Side-chain replacements in a minibinder against a SnoaL-like protein

The site posed the problem of covering nonpolar side chains and proline-rich loops while finding partners for the backbone groups exposed among them. The target was a SnoaL-like domain-containing protein from the Terrabacteria group, and the binder was an 85-residue miniprotein. All structures and binding outcomes described here were computed, not measured.

Target sequence: MTTALDRLDAERAIRHTHFRFFLLTDAGRYDLLGQQCFTPDADIEYRIMPGPPQRFAGRDEFVDFMLPGRPPATARHRIIGPAAAHTSAPPDIDWSTGQPRLTGYATVWHWAATHTPAGQPRPADWTTIGLVDDTYRHHDGQWLIARRLITPAAGLVATGTAPGLGRPTPR

Starting binder: SSILDYFGRNDEKDNKLFEKIRNTQKKKLKEFKKEYPPGKATDEDKDKLVDDGMKDLRKMFKDYGADVPDDIIFAVAYYYLFGPF

Each mutant was made from, and compared with, the best design so far, called the template. Replacements always refer to the binder.

F32Y added a hydroxyl to a ring in helix 1 that only grazed target P68. Predicted affinity was essentially unchanged. The tyrosine stayed just as peripheral, probably leaving its hydroxyl little to do.

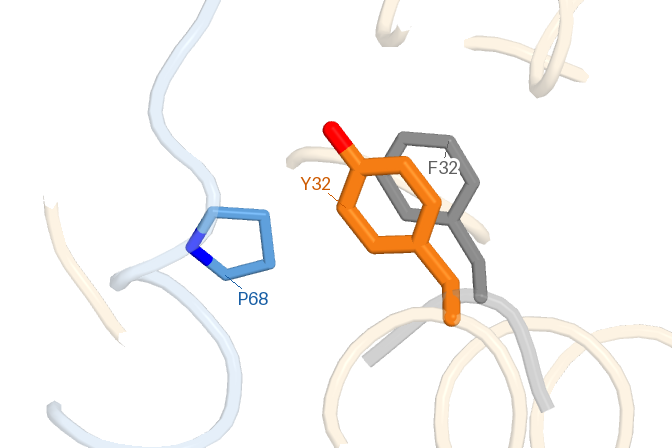
F32Y near target P68, with the old side chain gray, the new one orange and target residues blue. Throughout, dashed lines are the polar contacts of just the one model drawn; the description keeps to bonds found in a majority of the models.

Y78M replaced a helix 3 ring that lay against target P71 and W126. The mutant scored level with the template. Methionine kept only the W126 contact, suggesting that a flexible nonpolar chain was enough here.

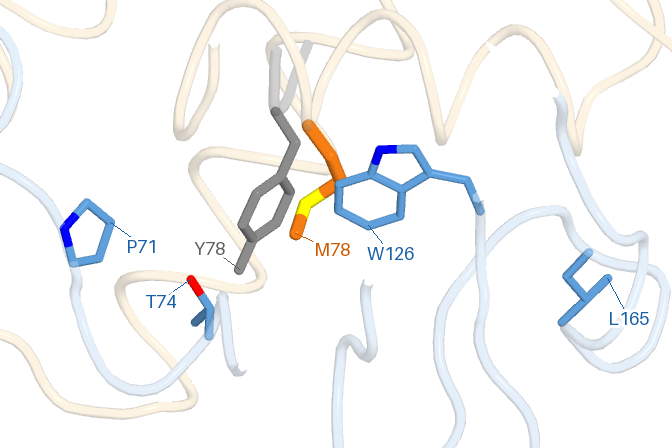
Y78M with target P71 and W126.

D71S+Y79V changed two helix 3 residues. D71 had touched target A158, while Y79 had packed against target I48, M49, Q54 and L156 and hydrogen-bonded to Q54. The calculation disfavored the pair. Serine made only glancing contacts, and valine met target M49 and W126 but lost the hydrogen bond. The shorter reach at 79 was a plausible cause, though neither replacement was isolated.

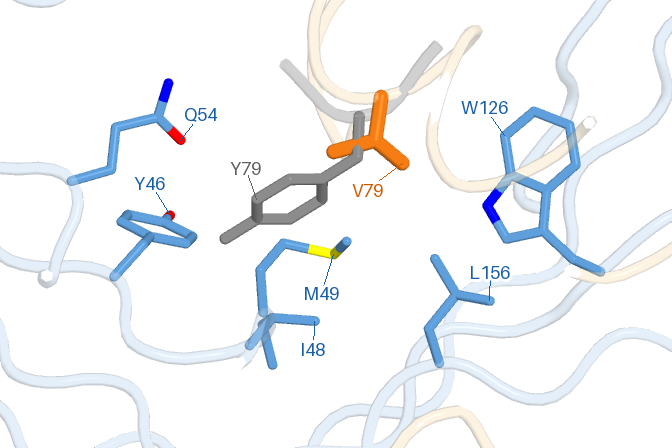
Y79V with target I48, M49, Q54, W126 and L156.

M54L+Y80L altered a helix 2 methionine with no stable target contact and a helix 3 tyrosine resting on target M49. The predicted effect was neutral. L54 stayed off the interface and L80 merely brushed target M49 and F65, so the ring at 80 appeared dispensable in this pairing.

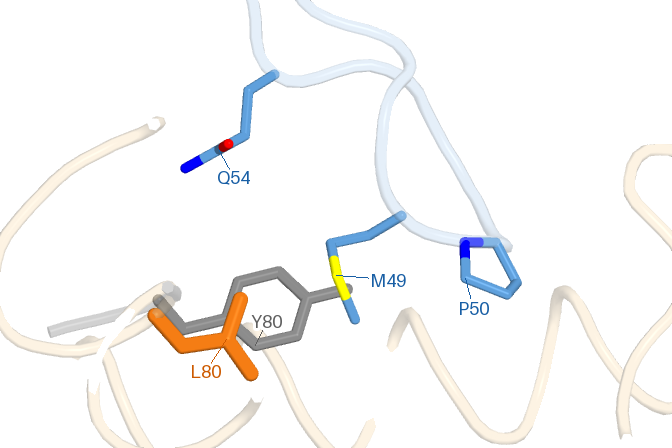
Y80L with target M49, P50 and Q54.

F32W+K33Y enlarged the ring beside target P68 and replaced a lysine that touched P68 and hydrogen-bonded to the target backbone at D64 and L67. The mutant performed like the template in silico. W32 had no steady partner, and Y33 kept the proline contact without the hydrogen bonds, which may have been worth little in competition with water.

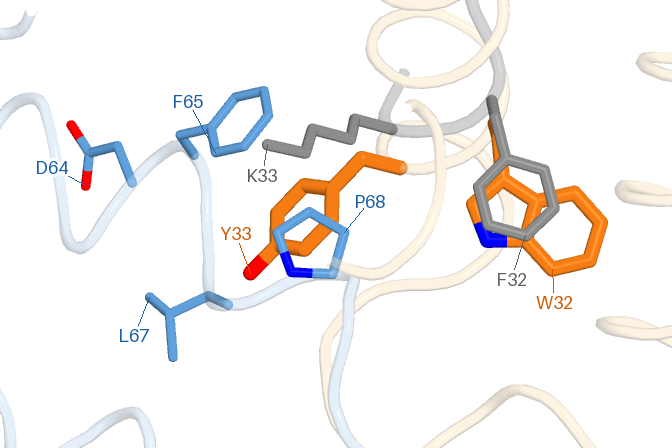
F32W+K33Y with target D64, F65, L67 and P68.

F18H put a smaller, more polar ring in helix 1, where phenylalanine had covered target M49 and P50. Predicted affinity decreased. Histidine met target P50 and G51 but left M49, and binder N15 lost its hydrogen bond to the G51 backbone. This loop probably needed a more hydrophobic cover.

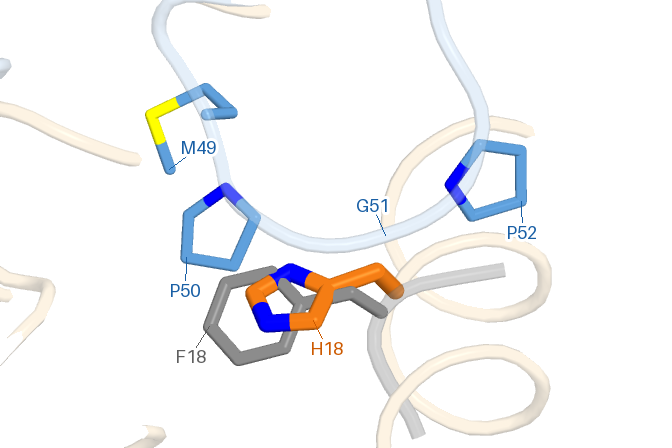
F18H with target M49, P50, G51 and P52.

F85A removed the C-terminal ring, which had packed against target Y46 and V108. The calculation showed no real preference. The alanine's backbone hydrogen-bonded to target R70 and R78, perhaps offsetting the lost packing.

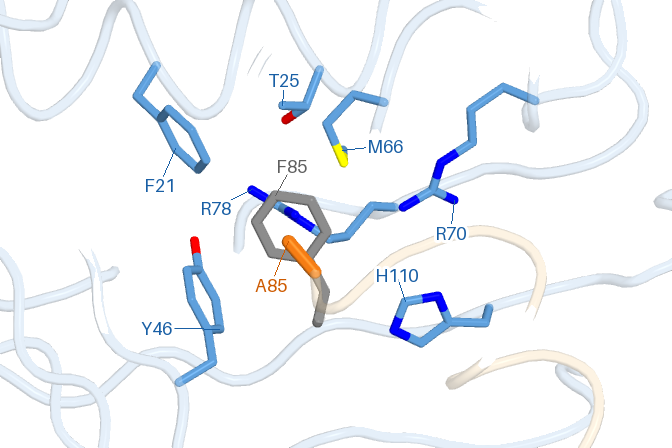
F85A with target Y46, R70 and R78.

L29I moved the branch point of a helix 1 side chain that touched target F65. The mutant scored about the same as the template. Isoleucine made no lasting target contact, implying that the leucine's had contributed little.

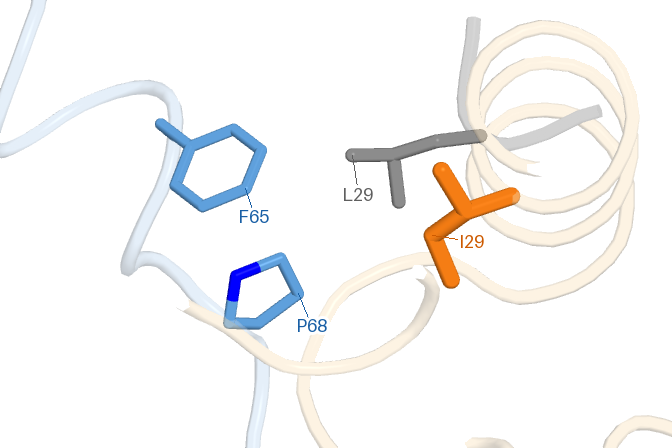
L29I with target F65 and P68.

R9Y+P38M changed two loop residues. R9 had hydrogen-bonded to the backbone of target R47 and leaned on target P152, while P38 had barely reached target L67. Predicted affinity hardly moved. Y9 spread over target I48, M49, P50 and P152 and bonded to the I48 backbone, while M38 had no steady contact. Packing lost by binder L4, K46 and Y79 may have cancelled any gain.

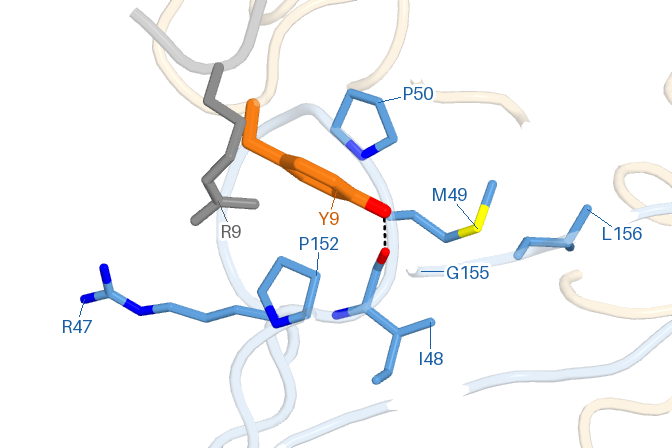
R9Y with target R47, I48, M49, P50 and P152.

L4E+E35K placed an acid in the N-terminal loop, where leucine had packed on target P50 and P152, and reversed a helix 1 charge with no steady target partner. The mutant outperformed the template in silico and replaced it. E4 only skimmed target A154, and K35 remained out of contact. Elsewhere, binder R9 bonded to the backbone of target I48, D51 formed a salt bridge with target R167, and D71 packed on target G160, although some other contacts were lost. The benefit may have been indirect, and neither replacement could be credited alone.

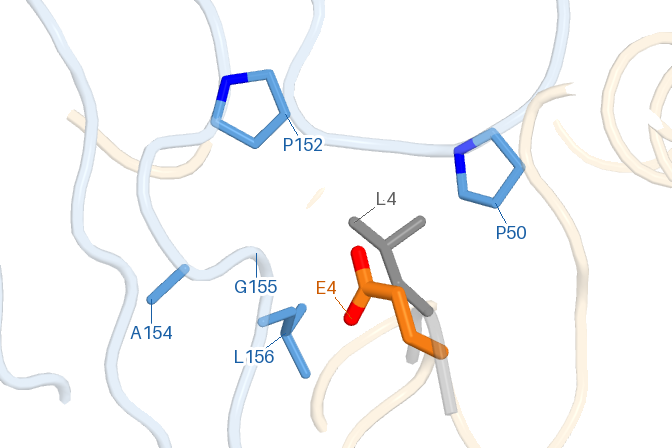
L4E with target P50, P152 and A154.

Y79F removed the hydroxyl from the tyrosine that packed against target I48, M49 and Q54 and hydrogen-bonded to Q54. The predicted effect was negative. Phenylalanine kept the packing and lost only the hydrogen bond, pointing to a role for the hydroxyl, which the earlier valine had also lacked.

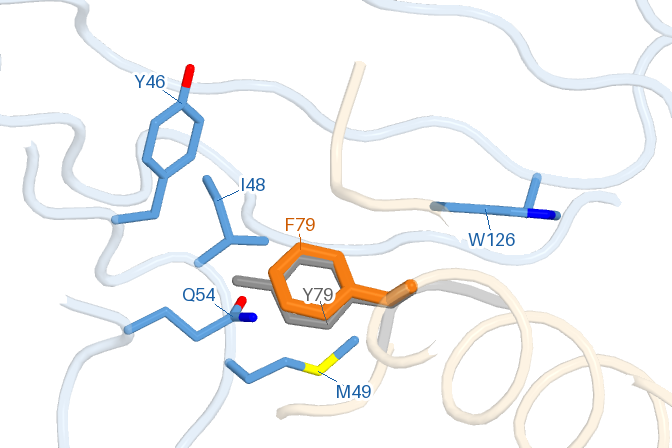
Y79F with target I48, M49 and Q54.

R22M replaced a helix 1 arginine that lay on target P52 and hydrogen-bonded to the backbone of target P53. Predicted affinity increased, and this mutant became the template. Methionine kept the P52 contact without the hydrogen bond. It likely covered the proline without the cost of drawing a charge partly out of water.

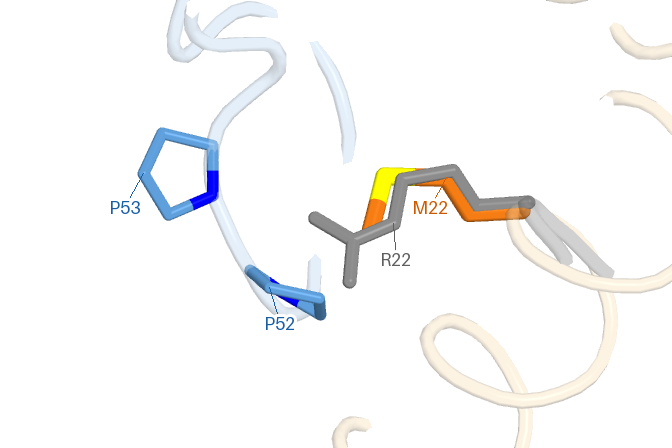
R22M with target P52 and P53.

A75I enlarged a helix 3 side chain tucked against target W126 and L156. The mutant scored below the template. Isoleucine touched target W126 and A158 but not L156, while binder D71 and I72 lost target A158 and F74 lost target A112. The added bulk probably disturbed the seating of the helix.

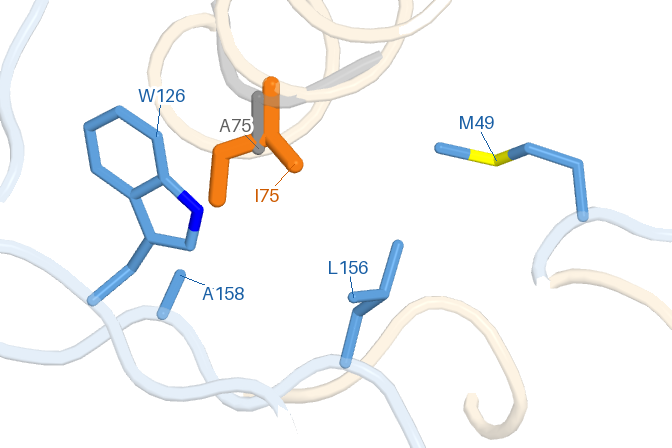
A75I with target M49, W126, L156 and A158.

F7Y+F32Y added hydroxyls in the N-terminal loop and helix 1, on rings that grazed target P50 and P68, respectively. This combination underperformed in silico. Y7 settled onto P50, but binder I3 lost that proline and R9 lost its bonds to the backbone of target I48 and M49. Y32 remained marginal. Since F32Y had been neutral on the starting design, F7Y was the likelier cause, though it was never tested alone.

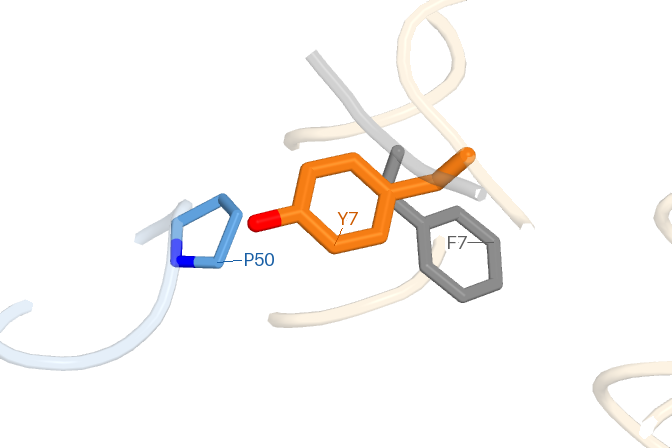
F7Y with target P50.

Y78E put an acid in place of the helix 3 ring resting on target W126. Predicted affinity held steady, and the template was retained. Glutamate packed against and hydrogen-bonded to W126 and formed a salt bridge with target R70, while binder K33 lost its salt bridge with target D64. As with methionine, keeping contact with W126 may have sufficed.

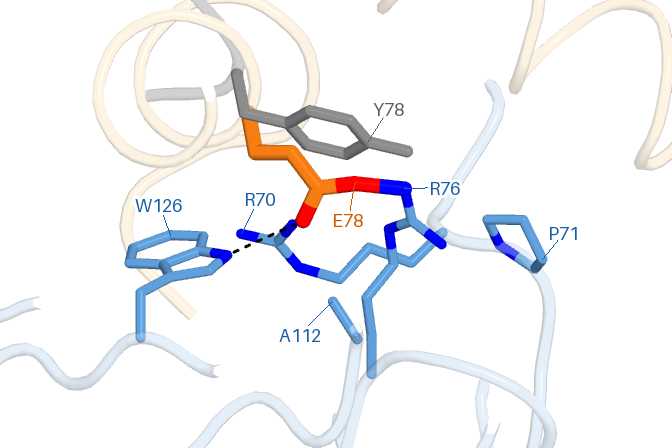
Y78E with target R70, P71 and W126.

The best design overall carried L4E+E35K+R22M and was favored by the calculation over the start by a large margin, with a confidently modelled interface.

Final binder: SSIEDYFGRNDEKDNKLFEKIMNTQKKKLKEFKKKYPPGKATDEDKDKLVDDGMKDLRKMFKDYGADVPDDIIFAVAYYYLFGPF

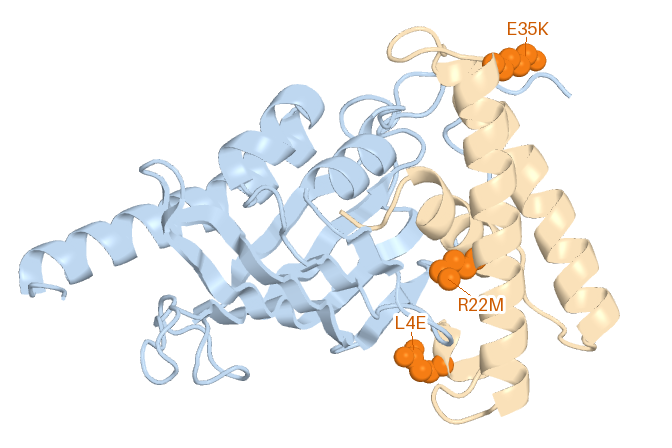
The final complex, with the target pale blue, the binder pale orange and side chains differing from the start as orange spheres.

The predictions favored nonpolar cover for the target loop from M49 to P52, supplied by binder I3, F18 and M22, with R9 and N15 hydrogen-bonding to the target backbone nearby. On helix 3 they favored a small alanine at 75 against target W126 and L156, and tyrosine at 79 against target I48 and M49. The tyrosine's bond to target Q54 was not seen in the final model, so that explanation remained tentative. Binder F85 finished among target Y46, F56, F62, F65 and M66, although alanine had been tolerated there earlier. Position 78 accepted aromatic, flexible or acidic side chains, and positions 29, 32, 33 and 80 tolerated change in the combinations tried.

The calculations argued against histidine at 18, a return to arginine at 22, branched bulk at 75, loss of the hydroxyl at 79 and, less certainly, an added hydroxyl at 7. They favored matching side-chain size and polarity to each patch of the target over simply adding contacts.